# Fitting a Minibinder to the Helices of YbaB

The surface to be covered on YbaB, a nucleoid-associated protein from Actinomycetes, runs along its N-terminal helix, over a short glycine-containing loop and onto helices near its C-terminus. A 69-residue minibinder lays two helices across it.

Target sequence: MDPAQWLADYQERLERVAYSARSASASLAEVGASATSPRGEVTVSVNAGGVLGDVALTPAARKLDVDTLAMLIVSTAREAQRLAGARMAEVMSSYLGESDALHQITSHLPEAVR

Starting binder sequence: SPPSPEEGALGVIRAFEEFIRQIEEKQREARELKRRLEEIRARGGSEEEFWRVFNAGKAKGEEFLRFTQ

Computed backbone of the complex, before any changes:
């Protein structure tokens, strides 16, 4: 292998990986999710980090006792967080493929979404 | 206790930022390798020194590329 040729090719490959990684990073920043309870009483939205951004209740939620409503909010929030994690994994897979780098990065996700 | 979904997502984001930093480090190392090889030629260094430096850099570069595939 000509050293100059190899080095030029290597630098070009690094530029392509960098472009892909930066594109994925930008896409990950926009990943969020929302979930709605089965009968529509509660809708929860989360950002890419899984932080709750909004909880919306319909008039139907008023008919629930407070303990039931509290459990429904928590379960709906967990579903939204699960969906955000799943979308994050999909974005990373689309940019990185099935690489050792992808596996290392996704090791931070809950096992249920990997 | 198991990490919350929030903790896991933040860990992924931080791991991804570290990956980007690793790519940038490899880009700097490639530029340094180029300068070093040019210096060896400029000062009349031996072919043995040139190939030793090149092959060491190539091995590290190929290892990183395999990690990213």
């Amino acid at each position: 292998m000509d050293p100059a040729q190899w080095l030029a090719d290597y630098q070009e490959r690094l530029e392509r990986v960098a472009y892909s990684a930066r594109s994925a990073s930008a896409s990950l920043a926009e990943v969020g999710a929302s979930a709605t309870s089965p009968r529509g009483e509660v809708t929860v939205s989360v950002n890419a980090g899984g932080v709750l951004g909004d909880v919306a209740l319909t008039p139907a939620a008023r008919k629930l006792d407070v303990d039931t409503l509290a459990m429904l909010i928590v379960s709906t929030a967990r579903e939204a967080q699960r969906l955000a994690g799943a979308r994050m994994a999909e974005v990373m897979s689309s940019y990185l493929g099935e690489s050792d780098a992808l596996h290392q990065i996704t090791s931070h996700l809950p096992e249920a979404v990997r | 206790s198991p990490p919350s979904p929030e903790e896991g997502a933040l860990g992924v984001i931080r791991a991804f930022e570290e990956f980007i930093r690793q790519i940038e480090e490899k880009q700097r190392e490639a530029r340094e390798l180029k300068r070093r090889l040019e210096e060896i030629r400029a000062r009349g260094g031996s072919e043995e020194e040139f190939w030793r430096v090149f092959n060491a850099g190539k091995a590290k570069g190929e290892e990183f590329l395999r990690f990213t595939q």

All structures and binding changes here are computed, not measured. Each design mutates the working design, the best binder so far. Mutated residues always belong to the binder, and the residues they touch to the target.

## Design 1

Binder R31 grazes target Q11, while F54 rests on P3 and W6. How do R31->I and F54->Y change binding? They leave predicted binding as is. Both replacements keep those partners, and binder I13 gains A48 without evident benefit.

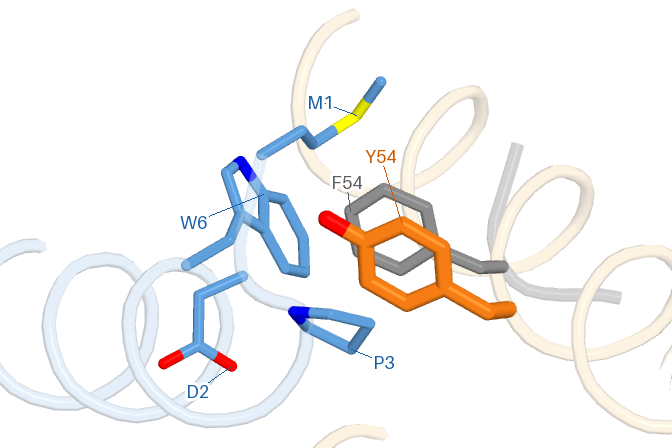
F54->Y beside target M1, D2, P3 and W6, with the old side chain gray, the new orange and target residues blue. Each close-up shows one of several predicted models, with close polar atoms joined by dashes; the text counts only contacts that most of the models share.

## Design 2

E62 packs against target W6 and hydrogen-bonds to it. Is complex formation favoured or disfavoured by E62->L? Neither, the model says. Leucine keeps the packing without the hydrogen bond, suggesting that this bond is dispensable.

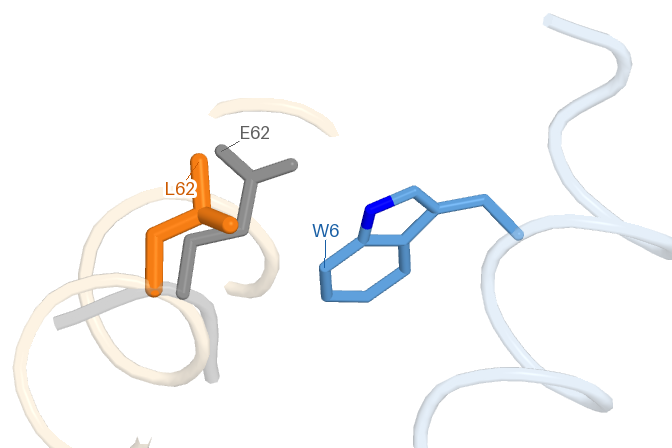
E62->L beside target W6.

## Design 3

G8 skims target H108 and L109, E24 salt-bridges R22, and F67 holds D100 and A101 through packing and backbone hydrogen bonds. Would G8->Q, E24->D and F67->Y make a stronger or weaker binder? Neither; predicted affinity is comparable. Aspartate preserves the salt bridge and tyrosine the backbone bonds. Q8 reaches P110 and Y67 hydrogen-bonds to Q104, for no net gain.

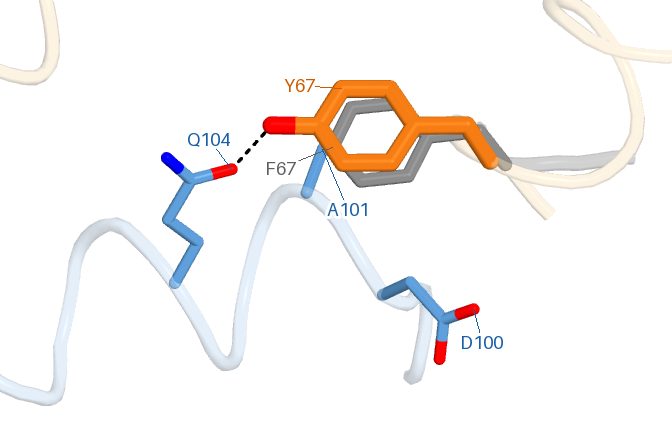
F67->Y with target D100, A101 and Q104.

## Design 4

A30 lies against target Y10, and E62 bonds to W6. Any binding penalty from A30->S with E62->V? None is predicted, and no bonus either. Serine adds a hydrogen bond to Q11, while valine hardly reaches W6. The effects may cancel, or both be small.

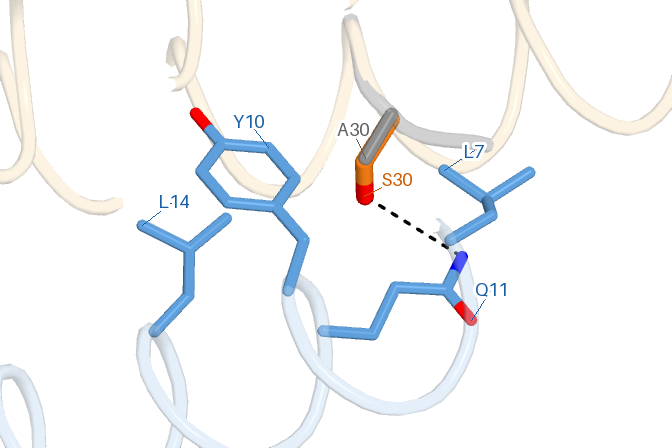
A30->S among target L7, Y10, Q11 and L14.

## Design 5

P5 meets target Q81, E6 meets G50, and G8 brushes H108 and L109. What do P5->W, E6->I and G8->H do to binding? Computed binding holds steady. Tryptophan spreads over G50, Q81, G85 and P110, and histidine bonds to H108's backbone. Losses may offset this: I6 only grazes G49, and binder F16 leaves S25.

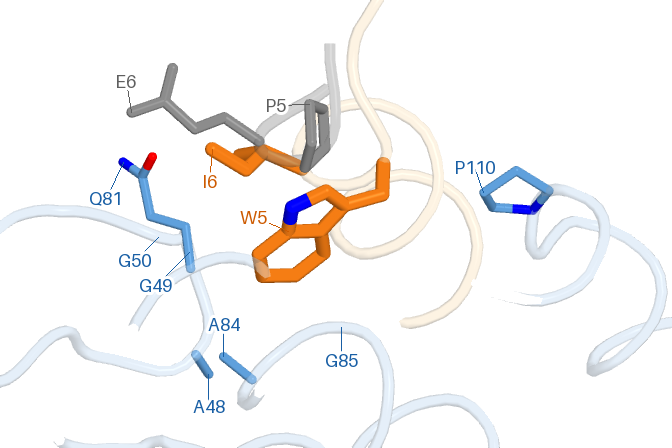
P5->W and E6->I near target G49, G50, Q81, G85 and P110.

## Design 6

Return to A30, against target Y10. Does A30->E favour or disfavour the complex? Neither, in the prediction. Glutamate keeps Y10 and binder L33 picks up L7, so there seems to be room for a longer side chain.

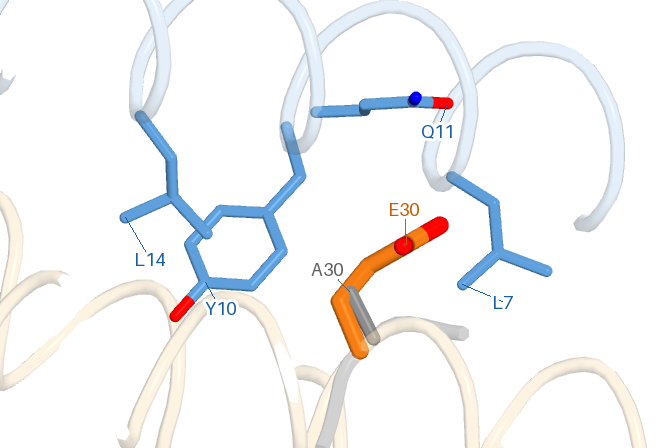
A30->E among target L7, Y10, Q11 and L14.

## Design 7

L10 has no lasting contact with the target. Would you call the binder stronger or weaker after L10->Q? Stronger, as modelled, and it replaces the starting binder as the working design. Glutamine lightly touches G49, and binder P5 gains R78. An amide may suit the loop's exposed backbone better than leucine, though such faint contact explains little.

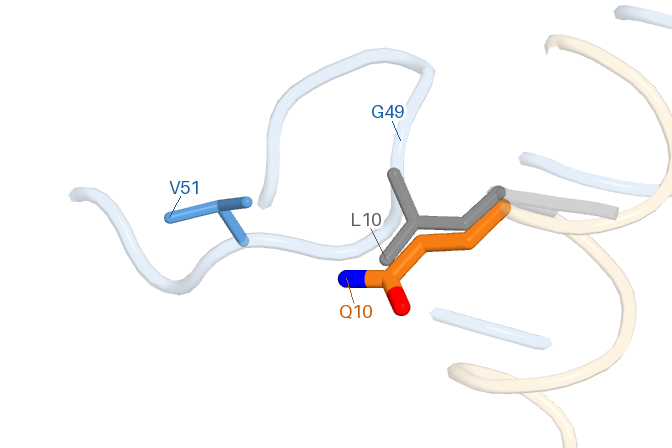
L10->Q near target G49 and V51.

## Design 8

P5 now sits against target R78, Q81 and R82, and L65 against Y10 and R13. Is there a cost to P5->N with L65->Y? Yes, a predicted penalty. Tyrosine keeps leucine's partners, but asparagine retains only Q81, and binder F67 loses its backbone bond to D100. Either loss could matter.

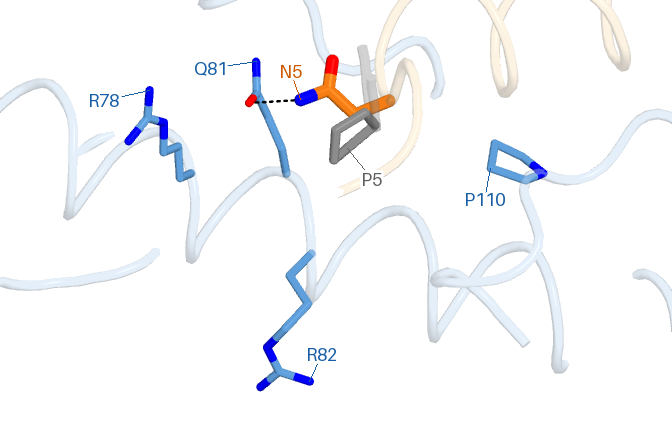
P5->N with target R78, Q81, R82 and P110.

## Design 9

T68 leans on target V17, while Q69 skims R13 and E98 through D100. How do T68->K and Q69->Y affect binding? They erode it in the model. Lysine trades V17 for D100, which tyrosine merely brushes. Distant binder residues A9, V12 and F16 also shed contacts, suggesting a shift of the whole binder.

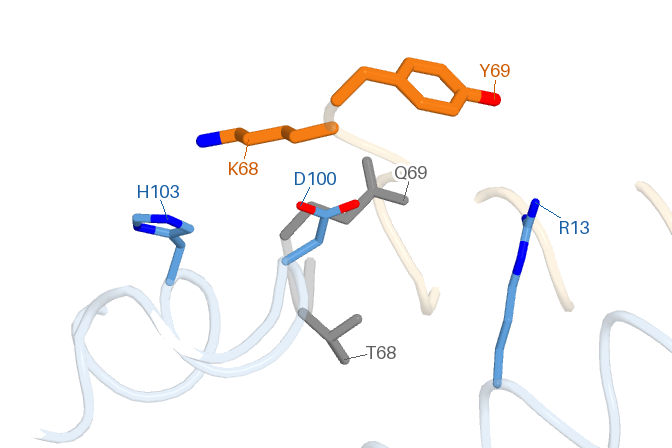
T68->K and Q69->Y near target R13, D100 and H103, with the old binder overlaid on the new pose.

## Design 10

F19 nestles among target V17, L96, A101 and I105; K26 touches L14, and E62 bonds to W6. Is association favoured or disfavoured by F19->M, K26->W and E62->F? Disfavoured, by prediction. W26 keeps L14, but M19 reaches only L102 and I105, F62 leaves W6, and binder F67's backbone bond to D100 disappears. Removing the ring from a hydrophobic pocket is one plausible cause.

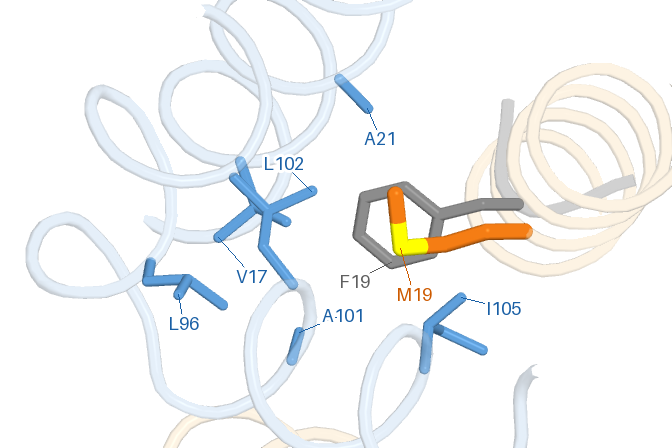
F19->M among target V17, A21, L96, A101, L102 and I105.

## Design 11

Binder P3 grazes target H108 and P110, K58 lies on W6, and T68 on V17. Stronger or weaker with P3->L, K58->T and T68->M? Weaker, the model predicts. All three keep their partners, so the contacts leave this unexplained.

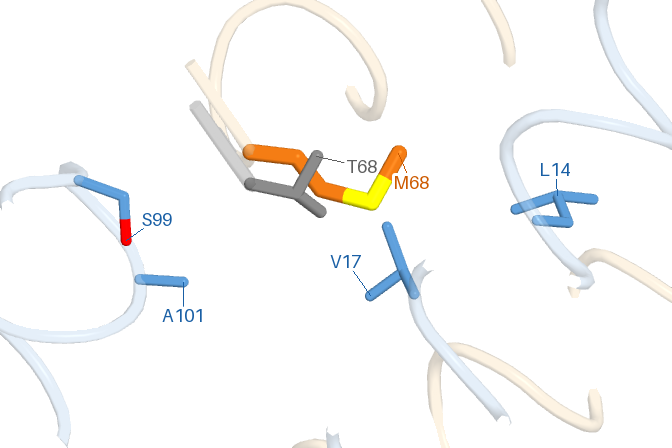
T68->M near target L14, V17, S99 and A101.

## Design 12

I13 hardly reaches target A48, G49 and M88; F67 contacts D100, A101 and Q104. Any penalty from I13->L and F67->Y? None; they bring a predicted bonus, and both enter the working design. Leucine settles against M88, while tyrosine keeps the backbone bonds but stops packing against Q104. Leucine's shape may fit M88 better, though this pair cannot separate the contributions.

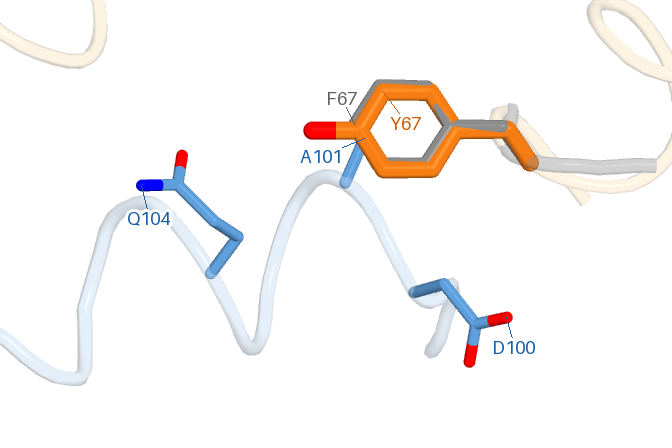
F67->Y beside target D100, A101 and Q104.

## Design 13

T68 rests on target V17. How does T68->I alter binding? Predicted binding stays level. Isoleucine, branched like threonine, keeps V17, and binder Y67 gains a hydrogen bond to Q104. Threonine's hydroxyl appears unnecessary.

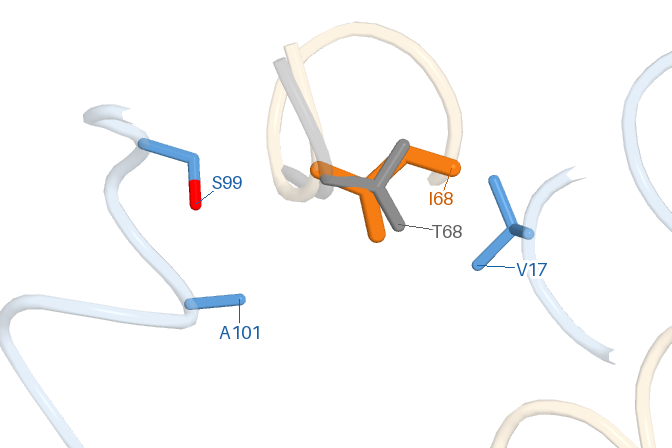
T68->I with target V17, S99 and A101.

## Design 14

F50 covers target P3, and Y67 lies against D100 and A101. Do F50->A and Y67->E favour or disfavour the complex? They disfavour it in the calculation. Alanine loses P3, glutamate keeps the backbone bonds without the packing, and binder E62's bond to W6 goes. Lost aromatic surface probably hurts, as may a negative charge beside D100.

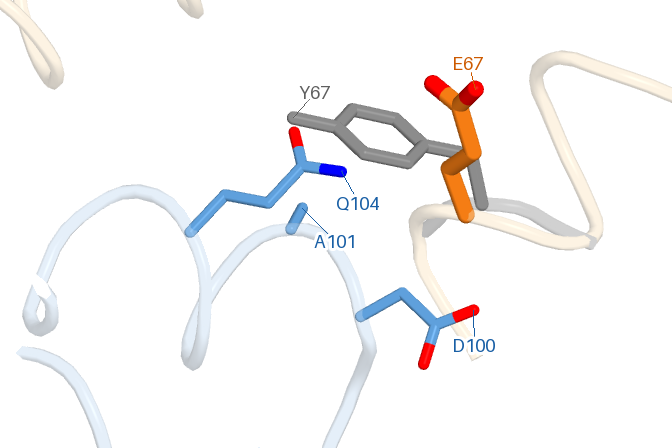
Y67->E with target D100, A101 and Q104.

## Design 15

A9 touches target G49; F16 spans A21, A24, S25, L28, M92 and I105; E17 has no regular partner. Would A9->N, F16->N and E17->D give a stronger or weaker binder? Stronger, by prediction, and all three join the working design.

N9 hydrogen-bonds to the backbone of A48 and Q81 and packs against G49 and M88. N16 bonds to A21's backbone and keeps M92, while D17 brushes S25. Binder L13 gains L28, and F19 gains V17 and A21. Small amides may secure the target's backbone while letting hydrophobic neighbours close in, but the credit belongs to the set.

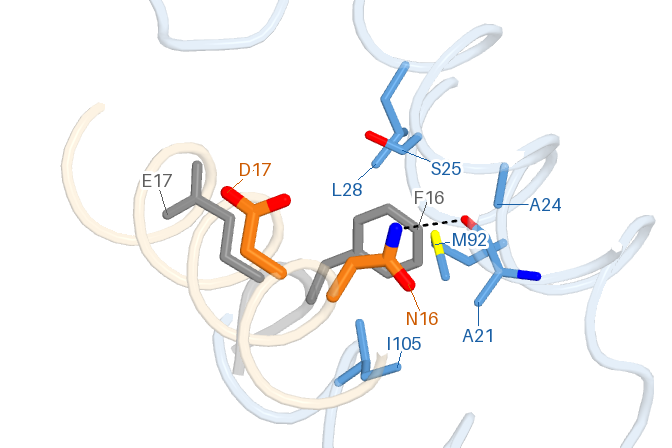
F16->N and E17->D among target A21, A24, S25, L28, M92 and I105.

## Design 16

E6 skims target G49, G50 and Q81, while N9 bonds to A48 and Q81. Do E6->S and N9->Y carry a penalty? Yes, in the model. Serine only grazes G49. Tyrosine lies across L28, A48, G49 and M88 without asparagine's hydrogen bonds, and binder L13 loses M88. Bulk seems a poor substitute for those bonds.

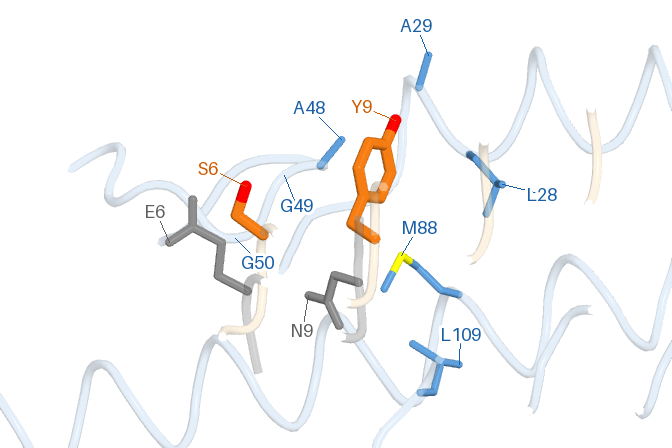
N9->Y and E6->S near target L28, A48, G49, G50 and M88.

## Design 17

G61 makes only glancing contact with target W6 and Y10. What does G61->W do to binding? It erodes predicted binding. Tryptophan packs against both rings, but binder E62 loses its bond to W6. Since design 2 gives up that bond harmlessly, crowding is the likelier cause.

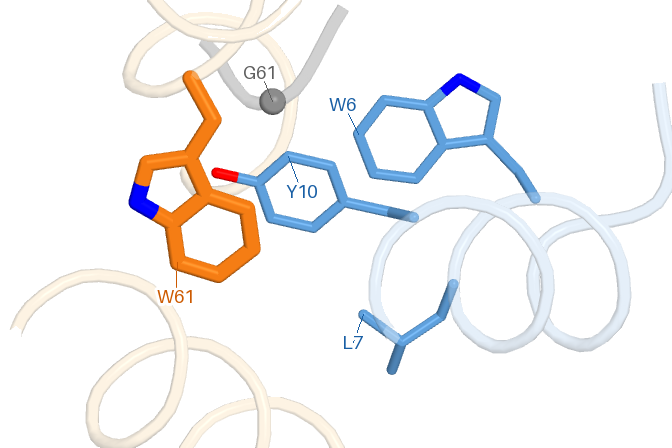
G61->W beside target W6, L7 and Y10.

## Design 18

T68 still leans on target V17. Is complex formation favoured or disfavoured by T68->I in the current working design? Neither; modelled formation is about the same. Isoleucine adds R13 to V17, but extra contact near the binder's end apparently counts for little.

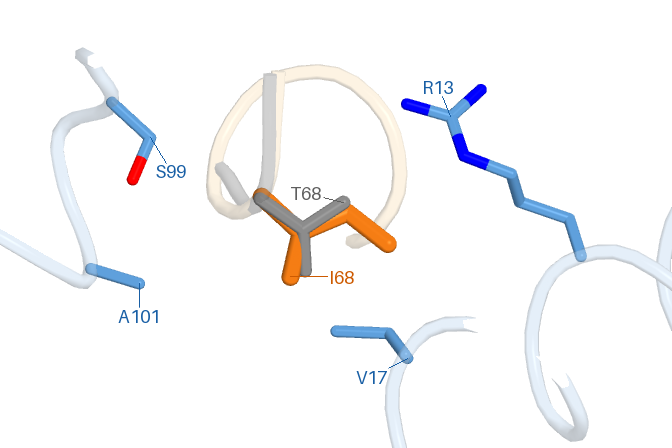
T68->I with target R13, V17, S99 and A101.

## Design 19

Y67 packs against target D100 and A101 and bonds to their backbone. Stronger or weaker after the reversal Y67->F? Neither; expected affinity is comparable, so tyrosine stays. Phenylalanine keeps those contacts and adds Q104. The hydroxyl looks optional, which points to I13->L as the likelier source of design 12's gain.

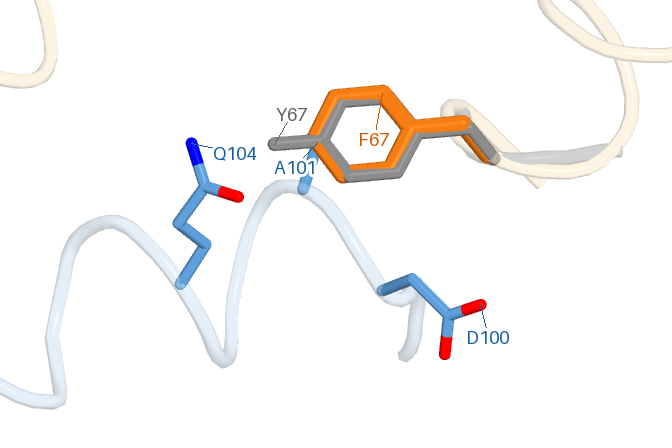
Y67->F beside target D100, A101 and Q104.

## What YbaB wants from a binder

The best binder is design 15, carrying A9->N, L10->Q, I13->L, F16->N, E17->D and F67->Y. It is predicted to bind far better than the start, with a confidently modelled interface.

Final binder sequence: SPPSPEEGNQGVLRANDEFIRQIEEKQREARELKRRLEEIRARGGSEEEFWRVFNAGKAKGEEFLRYTQ

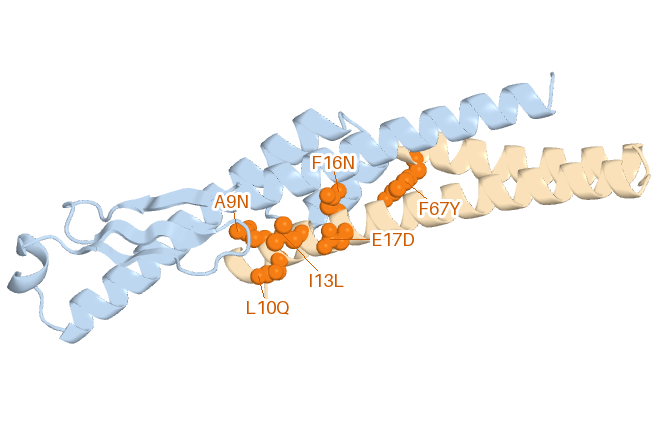
The final complex, with the target pale blue, the binder pale orange and side chains that differ from the start as orange spheres.

The predictions favour amides where the target offers backbone: binder N9 bonds to A48 and Q81, Q10 to G49 in the final model, and N16 to A21. Around them they favour hydrophobic packing, with binder V12 and L13 on M88, F19 among V17, A21, L96, A101 and I105, and P5 against Q81 and R82.

Along the target's first helix, the models retain binder I20 and I23 as nonpolar contacts, an acid at 24 facing R22, and aromatics at 50, 51 and 54 over target P3. Position 67 accepts phenylalanine or tyrosine against D100 and A101, and 68 accepts threonine or isoleucine against V17. Positions 30 and 62 tolerate some variety.

The clearest thing to avoid is tryptophan at 61. Combined mutations also caution, less directly, against bulk at 9, replacing P5 with asparagine, lysine or methionine at 68, and removing the rings at 19, 50 or 67. On this surface, the predictions favour well-placed amides among snug hydrophobic side chains over simply adding contact.